# Design review: an antibody Fv against a Lachnospiraceae DUF4357 domain-containing protein

Target, the DUF4357 domain-containing protein: MRVRLKTRNSNVWAEGVYSKDKFIVKAGGKIRKDFSQHVRGGKAALSYRKNKEYVDGDGNIIKDCEFKSPSTAAQFVTGTSINGMLAWKTKDGKSLKASVAEE

Starting Fv (heavy residues marked H:, light L:, target unprefixed; each chain numbered sequentially): VH: QVQLQESGPGLVKPSETLSLTCTVSGYSVKYLRYSGWIRQPPGKGLEWIGSIDESGSTNYNPSLKTRVTISVDTSKNQFSLKLSSVTAADTAVYYCARSLFYPSLFSDRPRVRIDIWGQGTMVTVSS VL: QSALTQPPSASGSPGQSVTISCTGTSSDIGDSDSVSWYQQHPGKAPKLMIYEVDIRPSGVPDRFSGSKSGNTASLTVSGLQAEDEADYYCSSLTSSNVVVFGGGTKLTVL

Co-folded model of the target and the binder:
Amino acid sequence: MRVRLKTRNSNVWAEGVYSKDKFIVKAGGKIRKDFSQHVRGGKAALSYRKNKEYVDGDGNIIKDCEFKSPSTAAQFVTGTSINGMLAWKTKDGKSLKASVAEE
Amino acid sequence: QVQLQESGPGLVKPSETLSLTCTVSGYSVKYLRYSGWIRQPPGKGLEWIGSIDESGSTNYNPSLKTRVTISVDTSKNQFSLKLSSVTAADTAVYYCARSLFYPSLFSDRPRVRIDIWGQGTMVTVSS
Amino acid sequence: QSALTQPPSASGSPGQSVTISCTGTSSDIGDSDSVSWYQQHPGKAPKLMIYEVDIRPSGVPDRFSGSKSGNTASLTVSGLQAEDEADYYCSSLTSSNVVVFGGGTKLTVL
């Protein structure tokens, strides 16, 4: 399932592919540079953010990143605790939660 | 901070090969993902020359393709431009740059942005 | 000749808004999501101001905005300031994956 996350006014955005067992954040987007120290379960997100092979010094995502969940992927992009099932949208603007419920 | 700096001869004779090097500092060239060249004739606009990705795959401006070679040297943290058979029309400021070129999930056409530029170097073609 | 058409000049007074147009074909502008805008001060390298039609890179003031309607992309500079006086170039990615630039617009702050 192909999805996009774009935050208002922050110019933080990414495209991703949601599947049953994983979420891939595609190269080409841009993360928020700051990462909240109080965000639970952010180890994978922080690991990619610190790796210059995947994220450059300006916050550009330069290589595909794999996560176990949409929420961890959304946290990687936004740097905050966020519900990935609501935050990631299809081309039609539907959340992952709404799109999975229609299956 | 990532910095790109062009270097090479400022004067090249007609019919010879223009050769420029871009030195990357503050970052490894292998992590730029795409490395490219743009030129600007004096008092004129910008012209894209081409780019090379981390796998060595190139994408060149069709108007220059037969004369252009872009390459990467990771051991020196550099990438380079060669333009063969130059004429006075090749006189320009040459910029090295990072061109972020990515597939799109929602379009058959990829996305591109050129977000890091060198300072530029003037190359004059004259006999 | 440039593949994208820009007015050669534009002007405005401090605090006003100015819009610079960039017109191309449906292939070069209408169907392209990779419309970008670059600012160039004399003797300096271009700086990316807008990409993907309307996205600002980090560090670009929010008074710079982009839009596209049909085959025309637009850069709007609001709250015009003296340092905005520069040349502005649009660019796009063609259907053949070639980057093309407009001819440039000299923006004068009066």
């Amino acid at each position: 399932m192909r999805v996009r996350l774009k935050t208002r006014n922050s110019n933080v955005w990414a495209e991703g592919v949601y599947s049953k067992d994983k979420f891939i954040v595609k190269a080409g987007g841009k993360i928020r540079k700051d990462f909240s120290q109080h965000v639970r379960g952010g180890k994978a997100a922080l690991s990619y953010r610190k790796n210059k092979e995947y994220v450059d010094g300006d916050g550009n995502i330069i290589k595909d990143c794999e996560f176990k969940s949409p929420s961890t992927a959304a946290q990687f992009v936004t740097g905050t605790s966020i519900n990935g099932m609501l935050a990631w949208k299809t081309k039609d603007g539907k959340s992952l939660k709404a799109s999975v419920a229609e299956e | 901070q990532v910095q790109l700096q062009e270097s090479g001869p400022g004067l090249v004779k007609p019919s010879e090969t223009l050769s420029l090097t871009c030195t990357v500092s503050g970052y490894s060239v292998k992590y730029l993902r795409y490395s490219g060249w743009i030129r600007q004739p004096p008092g004129k606009g910008l012209e894209w020359i081409g780019s090379i990705d981390e796998s060595g795959s190139t994408n060149y401006n069709p108007s220059l393709k037969t004369r252009v070679t872009i390459s990467v040297d990771t051991s020196k943290n550099q990438f380079s431009l060669k333009l063969s058979s130059v004429t006075a029309a090749d006189t320009a400021v040459y910029y090295c740059a990072r061109s972020l070129f990515y597939p799109s999930l929602f379009s058959d056409r990829p996305r591109v942005r050129i977000d890091i530029w060198g300072q530029g170097t003037m190359v004059t073609v004259s006999s | 000749q440039s593949a994208l058409t820009q007015p050669p000049s534009a002007s405005g007074s401090p605090g006003q808004s100015v819009t610079i147009s960039c017109t191309g074909t449906s292939s070069d502008i209408g169907d392209s999501d990779s419309v970008s805008w670059y600012q160039q001060h004399p003797g300096k390298a271009p700086k990316l101001m807008i990409y993907e039609v309307d996205i600002r890179p980090s560090g670009v003031p929010d008074r710079f905005s982009g839009s596209k309607s049909g085959n025309t992309a637009s850069l709007t500079v609001s709250g015009l300031q003296a340092e905005d006086e520069a040349d502005y170039y649009c660019s796009s990615l063609t259907s053949s994956n070639v980057v093309v630039f407009g001819g440039g617009t000299k923006l004068t702050v009066l």

Every structure and effect on binding described here came from computation, not experiment.

## Step 1: H:Arg98Lys + H:Arg113Asp

Judged against the starting design, this pair conferred greatly diminished predicted binding. No reliable pose emerged. In CDR-H3, H:Arg98 had formed salt bridges with target Asp56 and Asp58, while H:Arg113 had hydrogen-bonded to Asn60 and the Gly28 backbone. Aspartate cannot replace arginine's hydrogen-bond donors, though either change could have contributed.

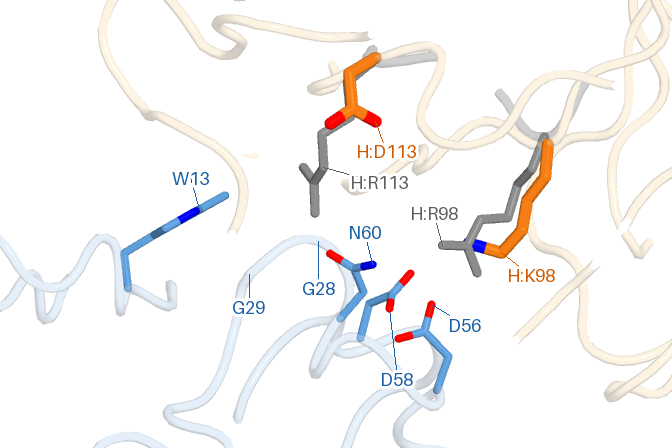
H:Arg98Lys + H:Arg113Asp laid onto the earlier pose near Gly28, Asp56, Asp58 and Asn60, with old side chains gray, new ones orange and target residues blue. The close-ups each come from a single predicted structure, whose polar contacts are dashed; the text counts only contacts that most of the models share.

## Step 2: H:Pro103Glu + H:Leu105Gln

These CDR-H3 changes were likely a large improvement, and the variant became the running best. H:Pro103 had only grazed Glu15, whereas H:Glu103 formed a salt bridge with Lys26. H:Gln105 kept the backbone hydrogen bonds to Arg2 and Glu15 and most of leucine's packing. The new charge pair was a plausible cause, but it was not tested alone.

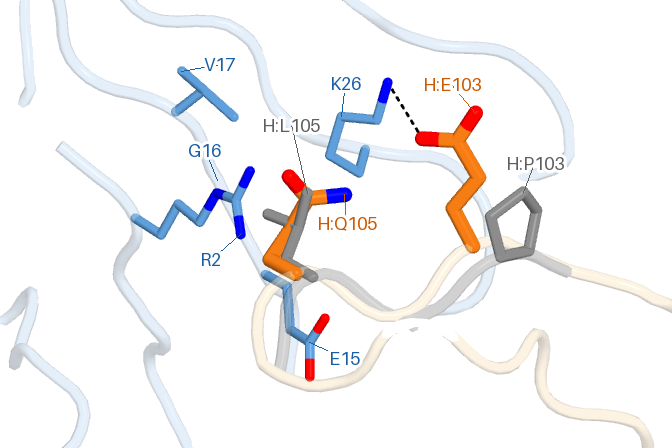
H:Pro103Glu + H:Leu105Gln beside Arg2, Glu15 and Lys26.

## Step 3: H:Tyr27Phe + H:Phe106Trp

After these changes, the binder was predicted to bind far more loosely. Without its hydroxyl, H:Phe27 in CDR-H1 lost the hydrogen bond to the Lys52 backbone, although it still packed there. In CDR-H3, H:Phe106 had nestled among Arg2, Val3, Arg4, Glu15 and Lys91; the larger tryptophan exchanged Glu15 for Thr90.

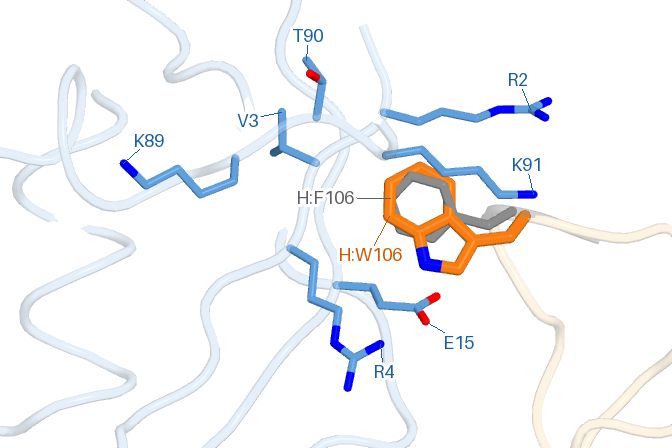
H:Phe106Trp among Arg2, Val3, Arg4, Glu15, Thr90 and Lys91.

## Step 4: H:Arg98Thr + L:Ile55Leu

In this binder, the pair sharply reduced predicted binding. It left no dependable pose. H:Arg98 had paired with Asp56, and L:Ile55 in CDR-L2 had rested on Trp13. Removing a charge seemed the more drastic change, but their effects could not be separated.

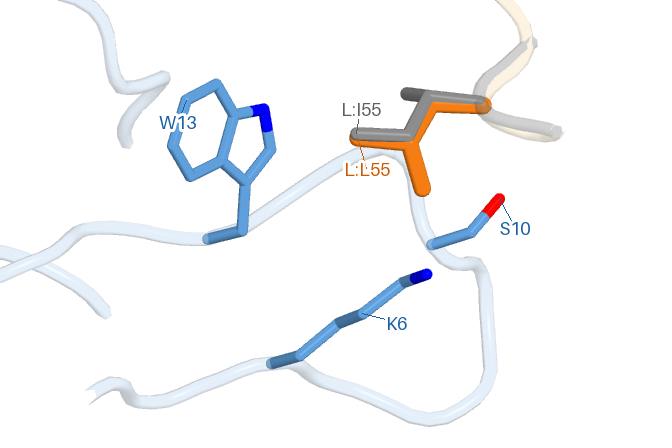
L:Ile55Leu laid onto the earlier pose near Ser10 and Trp13.

## Step 5: H:Tyr31Asp

For the H:Tyr31Asp variant, expected binding was much weaker than the running best's. The CDR-H1 tyrosine had lain against Lys52 and Glu53, but aspartate made no lasting contact. A broad ring probably suited these long side chains better than a short acid, which Glu53 might also have repelled.

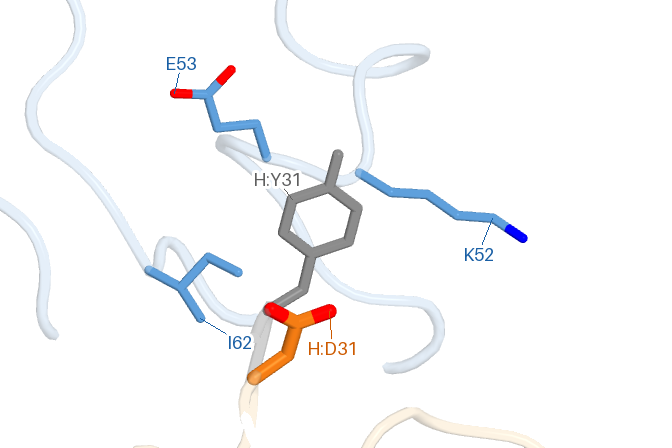
H:Tyr31Asp near Lys52 and Glu53.

## Step 6: H:Phe106Trp

Against the running best, H:Phe106Trp alone conferred diminished predicted binding. Tryptophan kept Arg2, Val3 and Lys91 but lost Arg4 and Glu15, suggesting a ring too bulky to seat well. The decline was smaller than in step 3, implying that H:Tyr27Phe had carried its own cost.

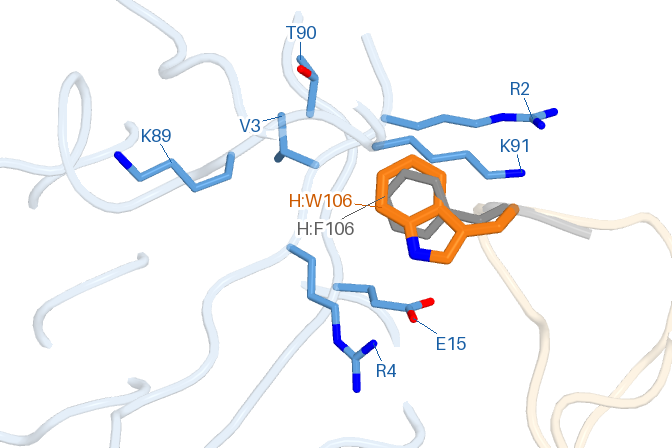
H:Phe106Trp beside Arg2, Val3, Arg4, Glu15 and Lys91.

## Step 7: H:Arg33Ile

H:Arg33Ile was likely a major setback. Isoleucine still packed against Ile62 but could not reproduce this CDR-H1 arginine's hydrogen bond to its backbone. The H:Tyr27 hydrogen bond and H:Glu103 salt bridge also disappeared, so arginine may have steadied the wider interface.

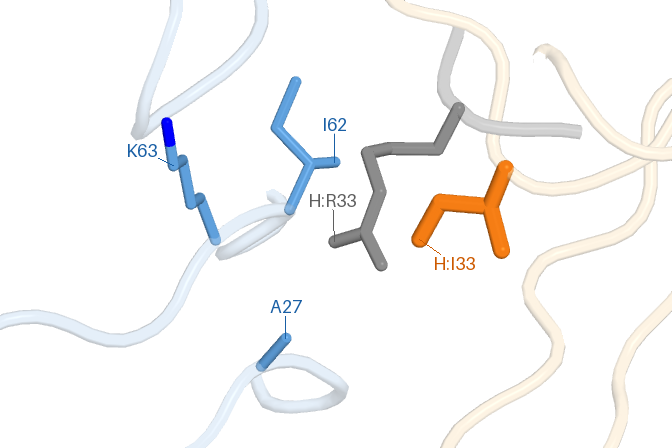
H:Arg33Ile near Ala27, Ile62 and Lys63.

## Step 8: L:Pro57Leu

After L:Pro57Leu, the binder was predicted to bind more tightly, and the change was carried forward. This CDR-L2 proline had brushed Asn11; leucine brushed Lys30 as well. Nearby, framework residue L:Tyr51 gained packing on Lys30, while H:Asp115 came unfavorably close to Asp56. These contacts did not clearly explain the gain.

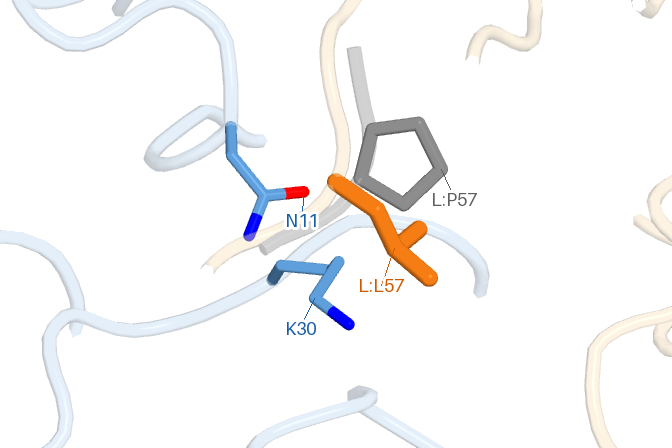
L:Pro57Leu near Asn11 and Lys30.

## Step 9: H:Arg113Thr

In this binder, H:Arg113Thr greatly reduced predicted binding. The complex had no trustworthy pose. Threonine was presumably too short to bridge the Gly28 backbone and Asn60 as arginine had. This single change showed how heavily the modelled interface depended on H:Arg113.

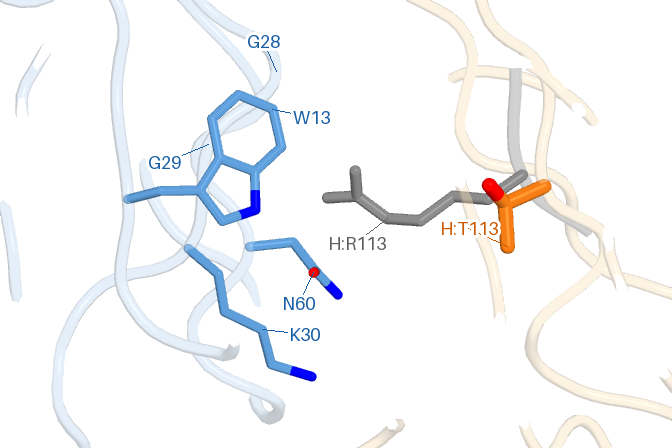
H:Arg113Thr near Gly28, Lys30 and Asn60.

## Step 10: H:Tyr27Leu + L:Tyr51Arg

For this variant, expected binding fell far below the running best's. Its placement was uncertain. H:Tyr27 had gripped Lys52 and Asp56, while L:Tyr51 had hydrogen-bonded to Trp13 and packed against it and Lys30. Both rings were removed, and arginine might have repelled Lys30, but neither change was isolated.

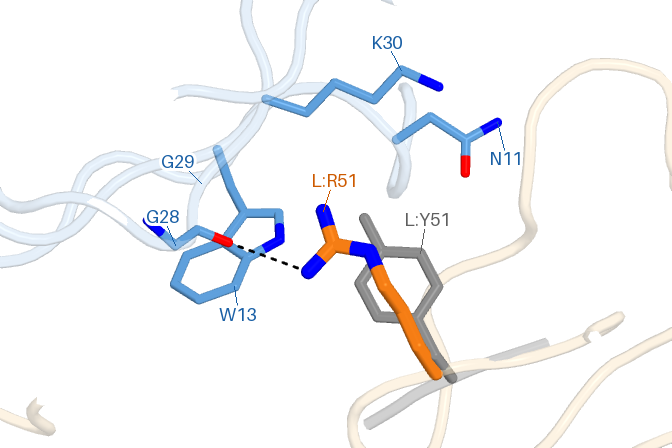
L:Tyr51Arg near Asn11, Trp13 and Lys30.

## Step 11: H:Arg98Lys + H:Gln105Asn

Compared with the running best, this pair conferred greatly diminished predicted binding. H:Lys98 preserved the Asp56 salt bridge. The shorter H:Asn105 kept its backbone bonds and added a bond to the Gly16 backbone, but lost packing on Lys26. Elsewhere, L:Glu52 approached the like-charged Glu15 and L:Tyr51 left Lys30. These modest shifts only partly explained so large a decline.

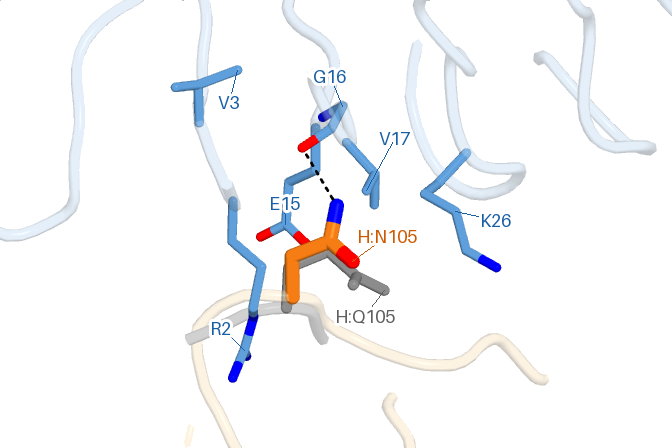
H:Gln105Asn near Arg2, Glu15, Gly16 and Lys26.

## Step 12: H:Tyr34Arg + L:Ile55Arg

This pair was likely an improvement and became the running best. Neither residue at H:34, in CDR-H1, made steady target contact. L:Arg55 kept isoleucine's packing on Trp13 and traded packing on Asn11 for a hydrogen bond to the Ser10 backbone. H:Asp115 also moved clear of Asp56, although L:Asp54 lost its salt bridge with Lys6. Arginine's long stem and polar tip plausibly suited the Trp13 site, but an indirect contribution from H:Arg34 remained possible.

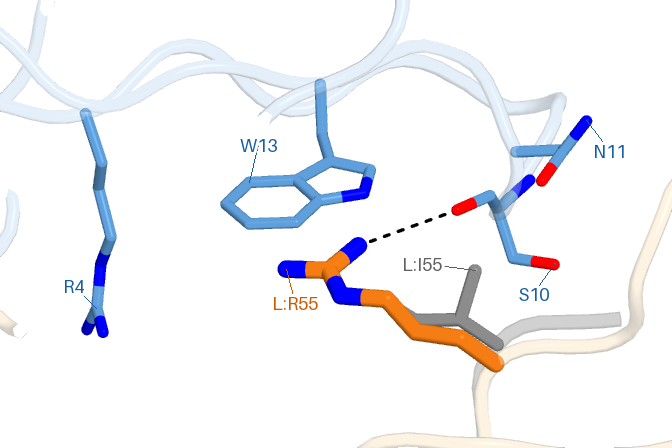
L:Ile55Arg beside Ser10, Asn11 and Trp13.

## Step 13: H:Phe106His

After H:Phe106His, the binder was expected to bind much more loosely. Of phenylalanine's partners, histidine retained only Lys91. Its smaller, more polar ring probably covered Val3 and the nonpolar stems of the surrounding charged residues poorly.

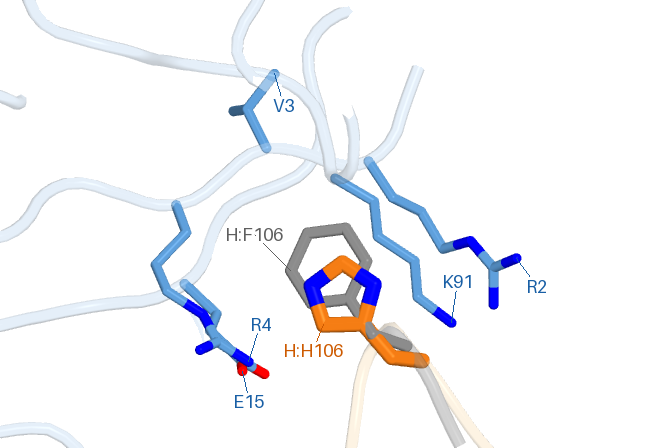
H:Phe106His among Arg2, Val3, Arg4, Glu15 and Lys91.

## Step 14: H:Phe106Tyr + H:Arg113Gly

In this binder, the two changes severely reduced predicted binding. No convincing pose remained. Glycine removed the side chain that had reached Gly28, Lys30 and Asn60. Given step 9, that could have sufficed, leaving the effect of tyrosine's extra hydroxyl unknown.

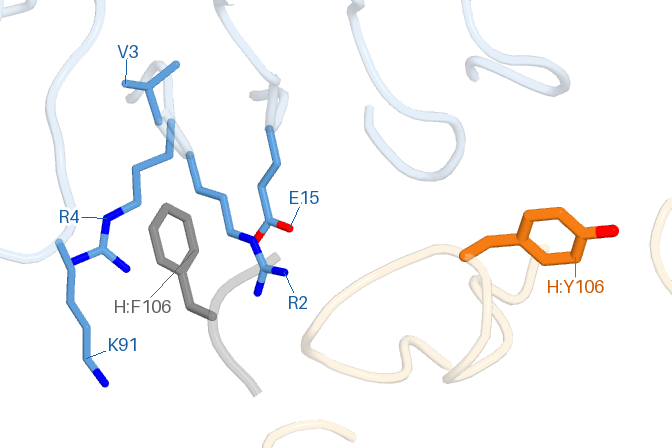
H:Phe106Tyr laid onto the earlier pose near Arg2, Val3, Arg4 and Lys91.

## Step 15: H:Arg33Tyr + H:Gln105Leu

For this variant, expected binding was on par with the running best's, which stayed in place. H:Tyr33 kept packing on Ile62 and swapped the backbone hydrogen bond there for a bond to Asp56. H:Leu105 added packing on Gly16 and Val17. H:Leu32 gained packing and H:Arg98 regained Asp58, but H:Tyr27 lost its contacts. Gains and losses may have cancelled.

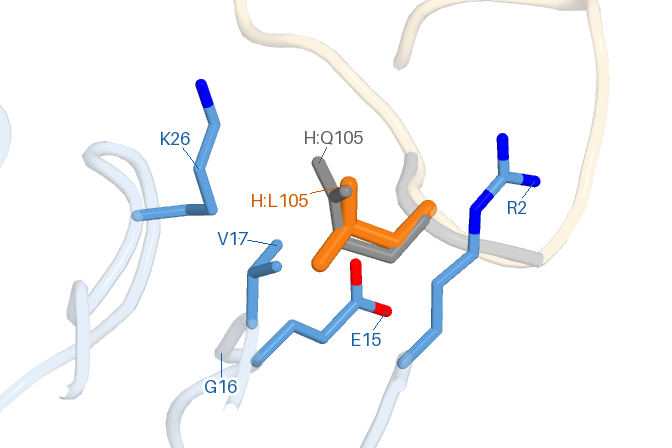
H:Gln105Leu beside Arg2, Glu15, Gly16, Val17 and Lys26.

## Step 16: H:Tyr27Met + H:Tyr102Arg

Judged against the running best, this pair conferred far poorer predicted binding. The pose was unresolved. Methionine could not supply H:Tyr27's hydrogen bond to the Lys52 backbone, and arginine replaced a CDR-H3 ring that had lain on Trp13 and Gly28. Either loss could have mattered.

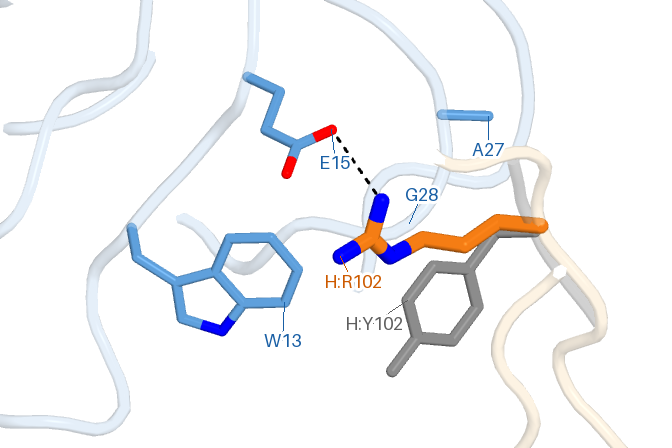
H:Tyr102Arg near Trp13, Glu15 and Gly28.

## Step 17: H:Tyr27Phe + H:Arg113Leu

These changes were likely a large setback. H:Phe27 again packed without bonding to the Lys52 backbone, and H:Leu113 had no stable target contact. CDR-H3 gained hydrogen bonds to Glu15 and Gly16 but lost the Lys26 salt bridge. Nonpolar replacements apparently could not stand in for the original hydrogen-bond donors.

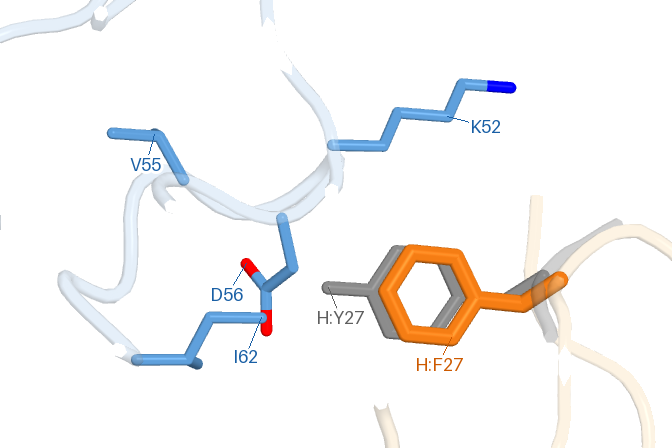
H:Tyr27Phe beside Lys52, Asp56 and Ile62.

## Step 18: H:Arg33Phe + H:Phe106Glu

After this pair, the binder was predicted to bind far more loosely. It had no credible pose. H:Phe33 lacked a side-chain donor for the Ile62 backbone, and H:Glu106 replaced a well-packed ring with an acid near Glu15. The neighboring basic residues apparently did not compensate, though the two changes remained confounded.

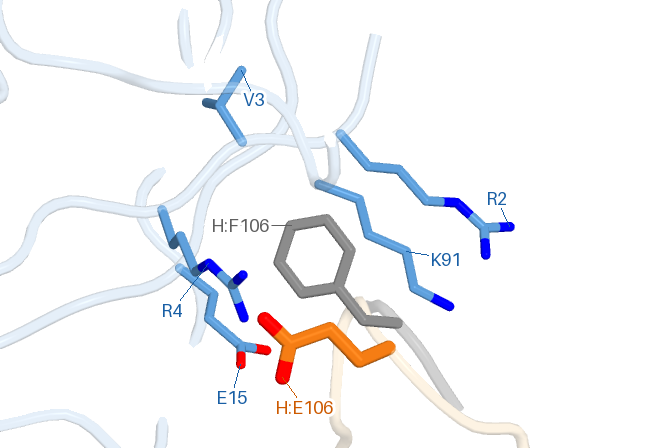
H:Phe106Glu laid onto the earlier pose near Arg2, Arg4, Glu15 and Lys91.

## The overall best design

The step 12 design was the overall best, with a confidently modelled interface and much stronger predicted binding than the start. It carried H:Tyr34Arg + H:Pro103Glu + H:Leu105Gln + L:Ile55Arg + L:Pro57Leu.

Final sequence: VH: QVQLQESGPGLVKPSETLSLTCTVSGYSVKYLRRSGWIRQPPGKGLEWIGSIDESGSTNYNPSLKTRVTISVDTSKNQFSLKLSSVTAADTAVYYCARSLFYESQFSDRPRVRIDIWGQGTMVTVSS VL: QSALTQPPSASGSPGQSVTISCTGTSSDIGDSDSVSWYQQHPGKAPKLMIYEVDRRLSGVPDRFSGSKSGNTASLTVSGLQAEDEADYYCSSLTSSNVVVFGGGTKLTVL

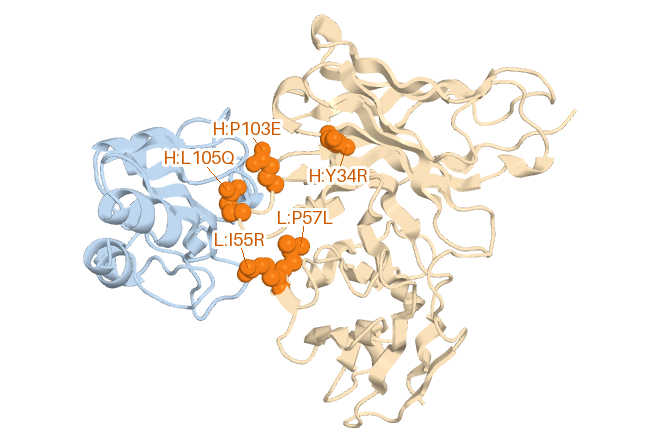
The whole final complex, with the target pale blue, the binder pale orange and side chains that differ from the start as orange spheres.

## What this target wants from a binder

The predictions most clearly favored arginine at H:113, bridging Gly28 and Asn60; phenylalanine at H:106, filling the site around Val3; and tyrosine at H:31, against Lys52 and Glu53. They also favored a long hydrogen-bond donor at H:33 beside Ile62: arginine, or possibly tyrosine.

Evidence from paired changes supported H:Tyr27 bonding to the Lys52 backbone, H:Arg98 facing Asp56, H:Glu103 facing Lys26, and glutamine or leucine at H:105, whose backbone bonded to Arg2 and Glu15. Around Trp13, the favored design used H:Tyr102, L:Tyr51 and L:Arg55. L:Leu57 helped at the periphery for unclear reasons.

The predictions argued against short or nonpolar residues at H:113, larger or more polar rings at H:106, aspartate at H:31, isoleucine at H:33 and loss of the H:Tyr27 hydroxyl. Even conservative changes at the main contacts often lowered predicted binding, whereas every step carried forward included a position that had made little or no target contact.